# Editing a minibinder against a winged helix-turn-helix protein

The target was a winged helix-turn-helix domain-containing protein from Myxococcus xanthus.

Target sequence: MRARLRRPTMQKPDAVVALGPLRIDLQAREVRVHDQVVELTRVEFALLAALARRPREAVTRQWLVEHVMDPEREGTERTLDVHVSRLRRKLGAQHGVETVWGVGYRLVPGDGS

Starting binder sequence: HPSRKEERLRRFFQIARRFYRRMRRLMANASPRLRRIAEEAFGNIFTSHYILLEEIEDEEEGEEEEEEIEQLFKATLDELLEQAKRRVRAQ

A model of the two together, with the target as the first chain:
Amino acid sequence: MRARLRRPTMQKPDAVVALGPLRIDLQAREVRVHDQVVELTRVEFALLAALARRPREAVTRQWLVEHVMDPEREGTERTLDVHVSRLRRKLGAQHGVETVWGVGYRLVPGDGS
Amino acid sequence: HPSRKEERLRRFFQIARRFYRRMRRLMANASPRLRRIAEEAFGNIFTSHYILLEEIEDEEEGEEEEEEIEQLFKATLDELLEQAKRRVRAQ
């Protein structure tokens, strides 16, 4: 019985993702760029959080539509791209949200680090 | 005034048209599948930024917002072109 191996640490390094100037606190649901809080809508934060759970790894457009988008409102891939564009604009020039052509999106350090 | 909105959209379409022509030339020797992927990506970028421009309040303060969106549009299109160049070269 090794259930204790599943406990997260109290330090919670997995709760805060740091990529270049971007800091994402997944538990507090707070986003900072260059130490300034950025106000995101629920969908925008969910998009960023989904990408932040596996940094540098591509997440397909289909997966994002199915797991992040509100299926009652829209749920098309076109609507996803609008939310990504809004997210990029709010995060600024060093947003780190890369398009992976023919696949989807990924989050990388926006400052090239 | 409507003339400011018309000028904003005219400029947006000119940027889009210029990039689309560049993409078509770059993709001239690409496979039909690769060309289709590029066309879809361009369309998605076009539509998403068109919607951002339509959200601008038609006030004098919208000029800075318009410049931000156009700069993002150009940067995103440049990203598409760079990825297309790599895919054509690897083809």

All structures and binding changes described here were computed predictions, and none was measured in the lab.

## 1. Mutant Q71D

For Q71D, in the binder's third helix, the prediction was that binding went down. The glutamine had made no steady contact with the target, yet with aspartate the mutant could not be placed confidently. Aspartate is less comfortable in a helix than glutamine, which may have mattered, but the contacts offered no explanation. The starting sequence remained the working design.

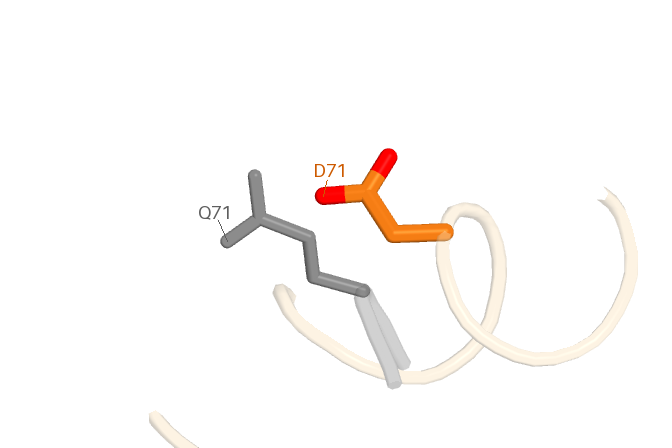
Q71D is laid onto the earlier pose, with the old side chain gray and the new one orange; target residues, blue in these close-ups, are too distant to appear here. Here and below, any dashes link polar atoms that lie close in one sampled model; only those that persist from model to model count as bonds in the text.

## 2. Mutant E65A

The E65A substitution was predicted to reduce affinity for the target. Binder E65, in the third helix, had rested against target R89 and formed a salt bridge with it. Alanine has neither the reach nor the charge to do this, and no reliable binding mode emerged. Loss of the charge pair was a plausible cause, and the glutamate stayed.

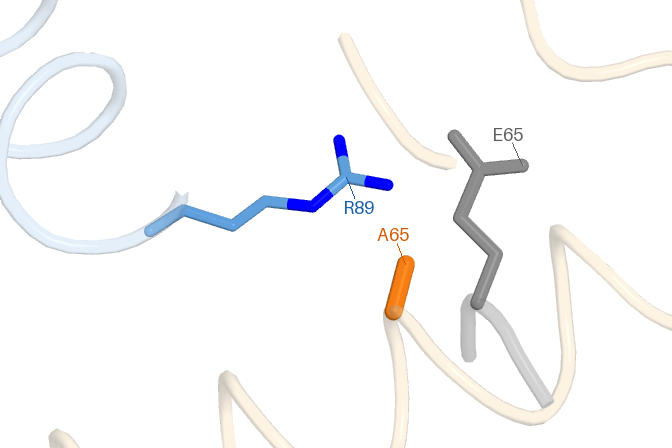
E65A is overlaid on the earlier pose beside target R89.

## 3. Mutant E79R, R87L

Together, the third-helix edits E79R and R87L probably impaired binding, according to the prediction. Binder E79 had only grazed target R88, E98 and T99, while binder R87 had lain against target W101 and hydrogen-bonded to its backbone. The mutant's position on the target was uncertain. One edit put a positive charge near a target arginine and the other removed a hydrogen-bond donor, so either could have been responsible. The pair was discarded.

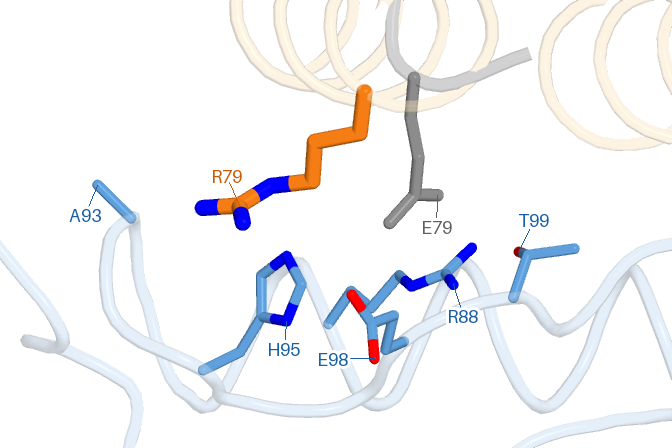
E79R is shown with target R88, A93, H95, E98 and T99.

## 4. Mutant L34W, Q83L

With L34W and Q83L, predicted binding fell. Binder L34 in the second helix and Q83 in the third had both touched W101, a tryptophan in a target loop, and Q83 had also hydrogen-bonded to the backbone of target T99 and W101. No convincing complex was obtained. A tryptophan at binder position 34 may have crowded the site, and the leucine side chain could not replace the glutamine's hydrogen bonds. These effects could not be separated, and neither edit was kept.

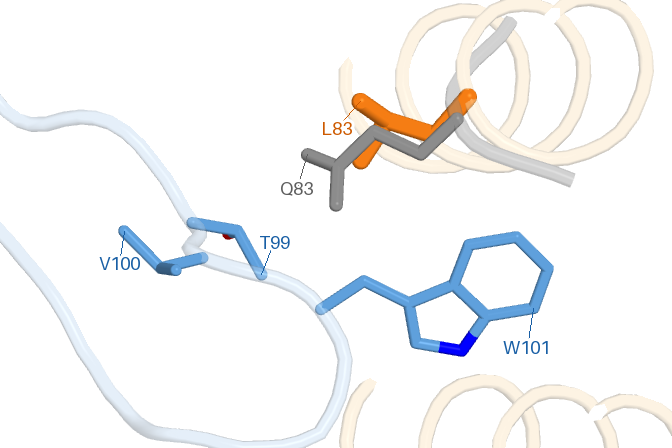
Q83L is shown with target T99, V100 and W101.

## 5. Mutant S3G

The S3G substitution enhanced predicted affinity for the target. This position lay at the start of the binder's first helix, and neither serine nor glycine touched the target steadily. The differences appeared in the second helix. Binder N44 exchanged target D81 for R61, and binder I51 lost contact with target V82. Binder S48 gained contact with target T79 and traded its hydrogen bond to target S85 for one to the backbone of V82.

The binder thus seemed to sit somewhat differently, although the contacts did not reveal how a remote glycine brought this about. The mutant became the working design.

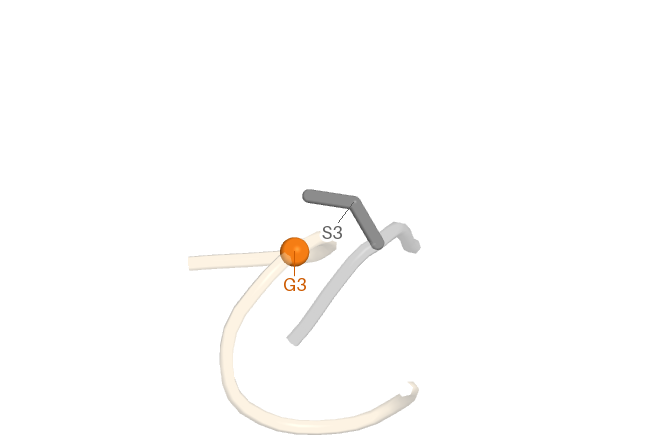
S3G is shown with the old binder laid onto the new pose and no target residue near enough to draw.

## 6. Mutant E79Q

E79Q probably impaired binding, and the predicted loss was large. In the working design, binder E79 now formed a salt bridge with R88 on a target helix. With glutamine there, the complex could not be modelled with confidence. Because glutamine keeps nearly the same size and shape as glutamate, this single edit pointed to the negative charge as the important feature. E79 was retained.

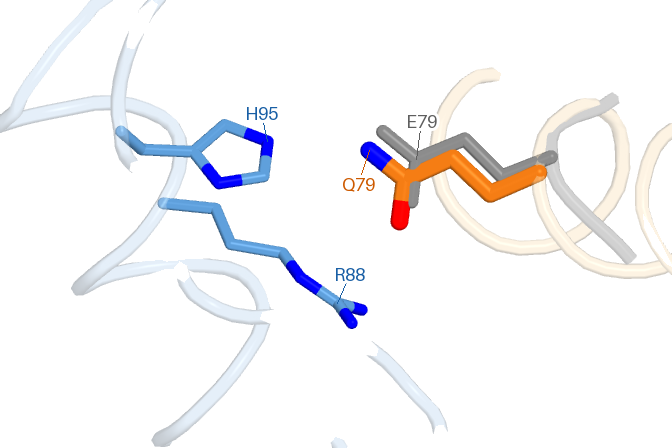
E79Q is superimposed on the earlier pose near target R88 and H95.

## 7. Mutant I51L

The computed verdict on I51L was weaker binding. Binder I51, in the second helix, had fitted against target R78 and T79, whereas the leucine mutant had no dependable placement. The two residues are equally large and similarly hydrophobic, but isoleucine branches closer to the backbone. That shape may have suited the surface better, and it was kept.

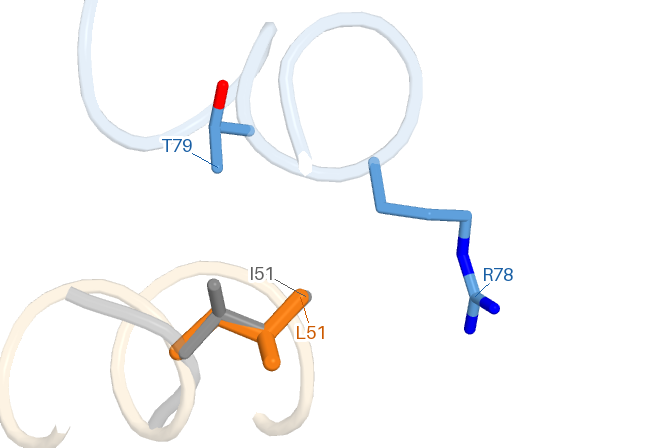
I51L is laid onto the earlier pose next to target R78 and T79.

## 8. Mutant L52A, E65I

The L52A and E65I substitutions together were predicted to reduce affinity sharply. Binder L52, in the second helix, had contacted target V82, and binder E65 had by now taken target R86 as its salt-bridge partner. The mutant found no well-defined pose. Removing the glutamate had also been unfavorable in E65A, which made the lost charge a reasonable suspect, but a contribution from the smaller residue at position 52 could not be excluded. The working design was unchanged.

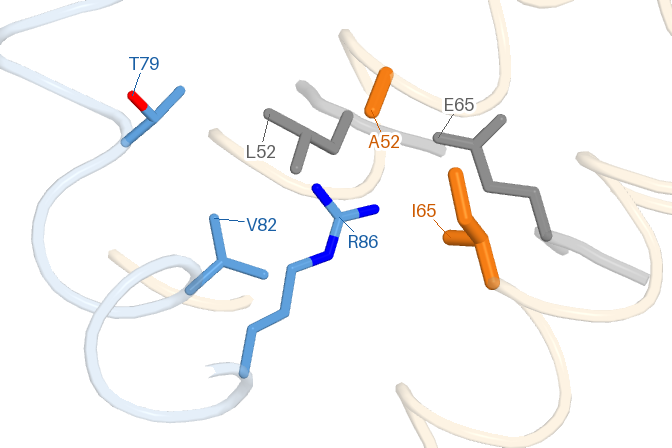
L52A and E65I are overlaid on the earlier pose with target T79, V82 and R86.

## 9. Mutant R10E, H49F

R10E with H49F probably impaired binding severely, as modelled. Binder R10, in the first helix, had no lasting target contact, while binder H49, in the second, had leaned on target V82. The mutant could not be positioned reliably. Phenylalanine is larger than histidine and lacks its polar ring nitrogens, so it may have fitted poorly. The charge reversal at position 10 could equally have disturbed the binder itself. Both edits were dropped.

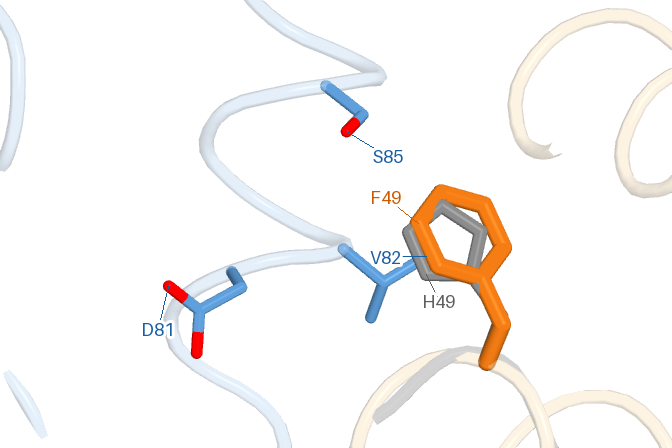
H49F is placed on the earlier pose among target D81, V82 and S85.

## 10. Mutant Q71A

For Q71A, binding was predicted to decline. Binder Q71 had only brushed target R89, yet the alanine mutant lacked a trustworthy pose. Alanine favors helices, so poor helix formation could not account for both this result and Q71D. Both replacements shortened the side chain, suggesting that its length was useful, although so faint a contact was weak evidence. Glutamine stayed.

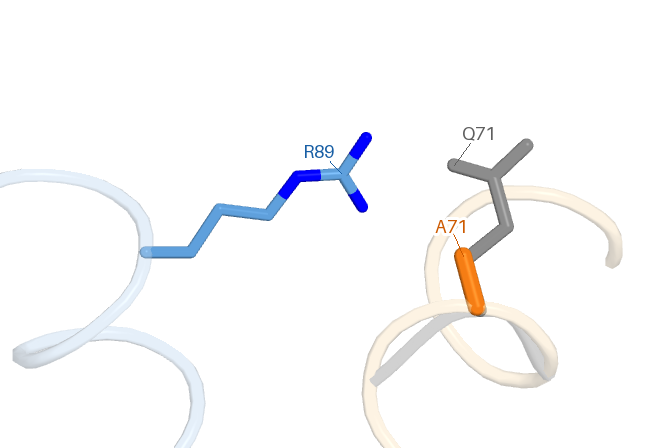
Q71A is superimposed on the earlier pose beside target R89.

## 11. Mutant E79D, Q83T

The E79D and Q83T substitutions greatly reduced predicted affinity. Binder E79 had paired with target R88, while binder Q83 had lain against target T99 and W101 and hydrogen-bonded to the latter. The mutant's binding mode was unresolved. Aspartate preserved the charge and threonine remained polar, but both were shorter than the residues they replaced. Insufficient reach at one or both positions was a likely explanation, and the pair was rejected.

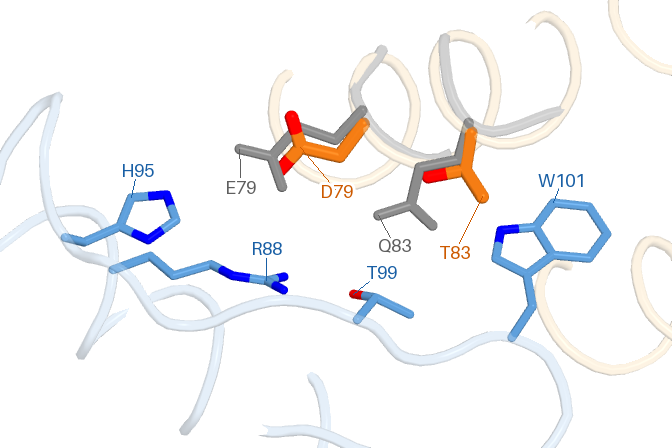
Q83T and E79D are laid onto the earlier pose with target R88, H95, T99 and W101.

## 12. Mutant L52A, R87L

L52A with R87L probably improved binding, by a large predicted margin. Binder A52 still touched target V82, and binder L87 lay against target W101 as the arginine had. Elsewhere, binder M23 gained contact with W101, and binder S48 gained hydrogen bonds to the backbone of target R78 and T79. Alanine may have let the second helix settle more closely, while leucine offered the tryptophan ring a nonpolar neighbor.

Neither edit was tested alone, so the credit belonged to the pair. Each had previously appeared in an unfavorable mutant, which cast more suspicion on their former partners, E65I and E79R. Both were carried into the working design.

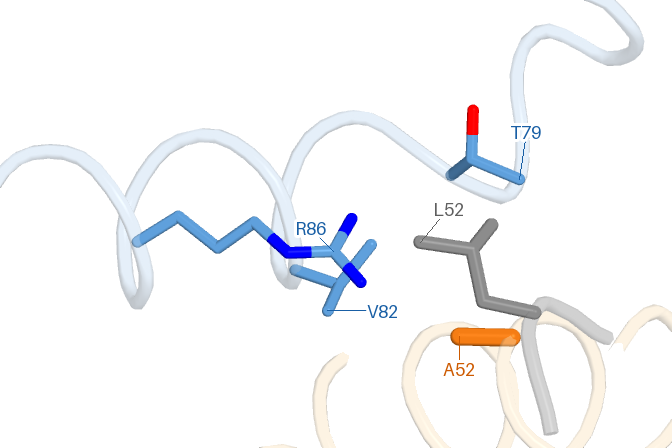
L52A is shown with target T79, V82 and R86.

## 13. Mutant N44Y

With N44Y, in the binder's second helix, predicted binding went up. Both asparagine and tyrosine contacted R61 on a target helix. An aromatic ring offers arginine a broad surface and can attract its positive charge, which may explain the gain. Binder S48 meanwhile lost its hydrogen bonds to the backbone of target R78, T79 and D81, so these were evidently dispensable in this context. Y44 joined the working design.

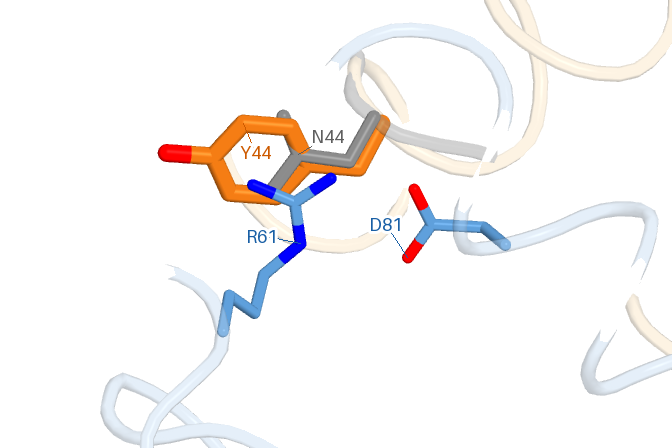
N44Y is shown with target R61 and D81.

## 14. Mutant I37L

The I37L substitution was computed to enhance affinity for the target. Binder I37, in the second helix, had touched target W101 and G102, whereas leucine touched only W101. Binder L34 regained contact with that tryptophan, and the backbone of binder Q71 formed a hydrogen bond to target R89. Leucine's shape may have let the hydrophobic residues gather more snugly around the ring, and the edit was adopted. The same exchange had been unfavorable at position 51, so the preference depended on the surroundings.

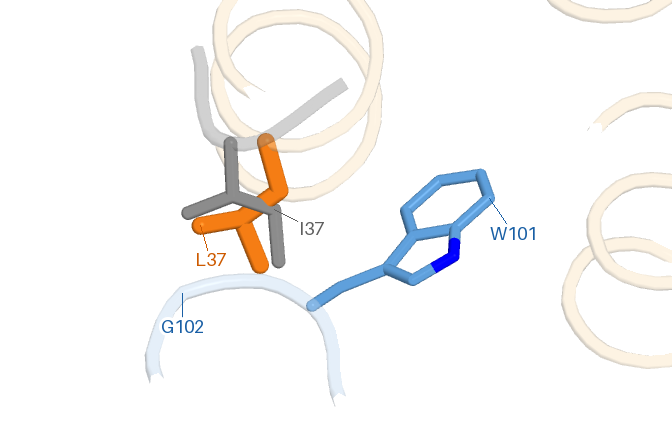
I37L is shown with target W101 and G102.

## 15. Mutant I69T

I69T probably made no difference to binding, judging by the prediction. Binder I69, in the third helix, had scarcely reached target R86, and threonine made no steady contact. Binder Y44 picked up a contact with target D81, without evident benefit. Position 69 appeared peripheral enough to accept a smaller, polar residue, but with nothing gained the working design kept isoleucine.

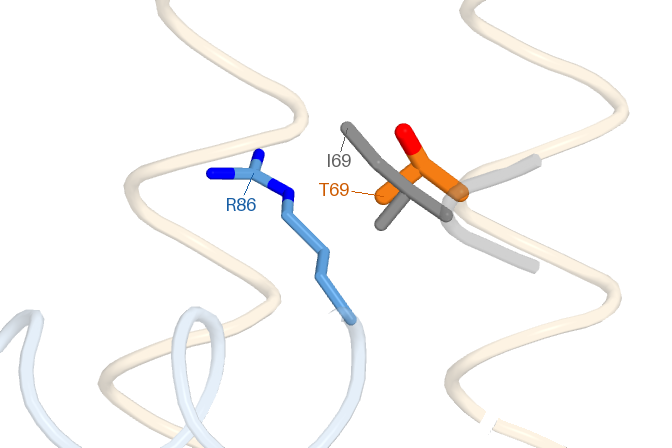
I69T is shown near target R86.

## 16. Mutant H49L, A84I

For H49L with A84I, predicted binding dropped steeply. Binder H49 had contacted target V82 and hydrogen-bonded to target S85, while binder A84, in the third helix, had sat against target W101. No credible pose was found for the mutant. Leucine could not supply the histidine's hydrogen bond, and isoleucine may have been too bulky beside the tryptophan. Both mutants lacking H49 had fared badly, but each carried a second edit, leaving the cause open. Neither edit was retained.

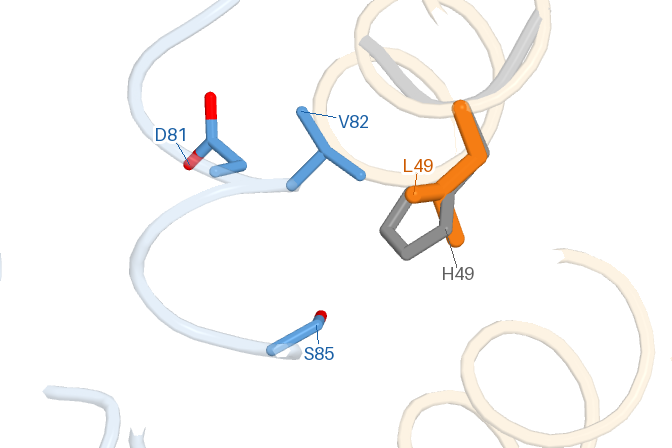
H49L is overlaid on the earlier pose with target D81, V82 and S85.

## 17. Mutant S48T

The S48T substitution was predicted to reduce affinity substantially. Binder S48 had nestled against target T79, D81 and V82, with a hydrogen bond to the V82 backbone. Threonine kept the contacts with T79 and D81 but lost V82 altogether, and the backbone hydrogen bond from binder Q71 to target R89 also disappeared. Threonine differs from serine by just a methyl group, so the result suggested a tight site with little room to reposition the hydroxyl. Serine was kept.

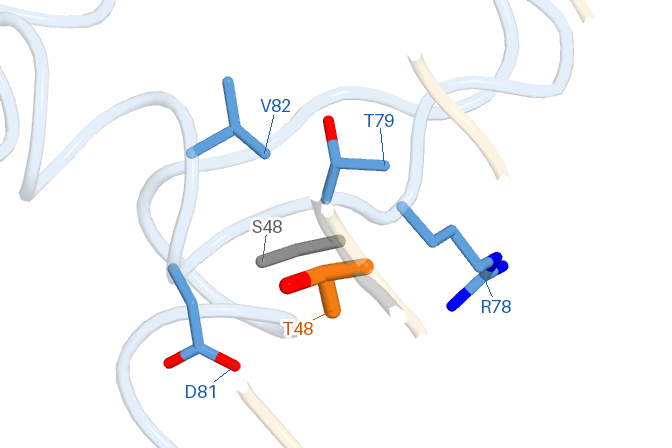
S48T is shown with target R78, T79, D81 and V82.

## 18. Mutant E68V, L72V

E68V with L72V probably impaired binding, and the computed effect was large. In the binder's third helix, E68 had made only marginal contact with target R86, while L72 had rested across target S85, R86 and R89. The mutant could not be placed with any certainty. Valine may have been too short to fill the leucine's space, but the pair also removed a negative charge near target arginines and introduced residues that favor helices less. The edits were set aside without either being singled out.

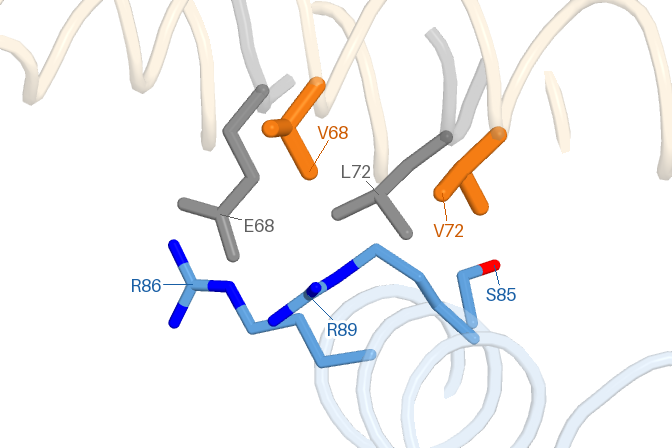
L72V and E68V are shown with target S85, R86 and R89.

## The final design

The best design was the one reached with mutant 14. It carried S3G, I37L, N44Y, L52A and R87L, had a confidently modelled interface, and was predicted to bind far better than the starting binder.

Final binder sequence: HPGRKEERLRRFFQIARRFYRRMRRLMANASPRLRRLAEEAFGYIFTSHYIALEEIEDEEEGEEEEEEIEQLFKATLDELLEQAKRLVRAQ

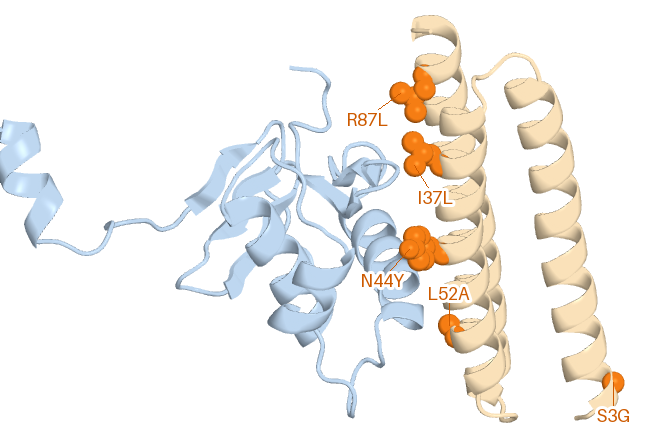
The whole final complex is shown with the target pale blue, the binder pale orange and the side chains that differ from the start as orange spheres.

## What the predictions favored

Around target W101, the predictions favored a largely nonpolar pocket, formed by binder M27, L34, L37, A38, L80, A84 and L87. Binder Q83 added a long polar side chain that hydrogen-bonded to target W101 and the backbone of T99. Mutants that enlarged position 34 or 84, or replaced Q83, fared worse, though always with an accompanying edit.

Along the target helix running from R78 to R89, shape appeared decisive. The preferred binder residues were a small serine at 48, isoleucine at 51 and, in combination with L87, alanine at 52. Binder H49 and T76 hydrogen-bonded to target S85, and binder L72 covered S85, R86 and R89. Nearby, target R61 was better served by tyrosine than by asparagine at binder position 44.

Target R88 called for a negative charge at binder position 79, probably with the full reach of glutamate, which also hydrogen-bonded to target H95. Binder E65 and Q71 were best left in place, although the final contacts did not clearly explain either side chain's value. The clearest edits to avoid were neutralizing E79, adding bulk at S48 and changing the branching of I51, each of which lowered predicted binding on its own.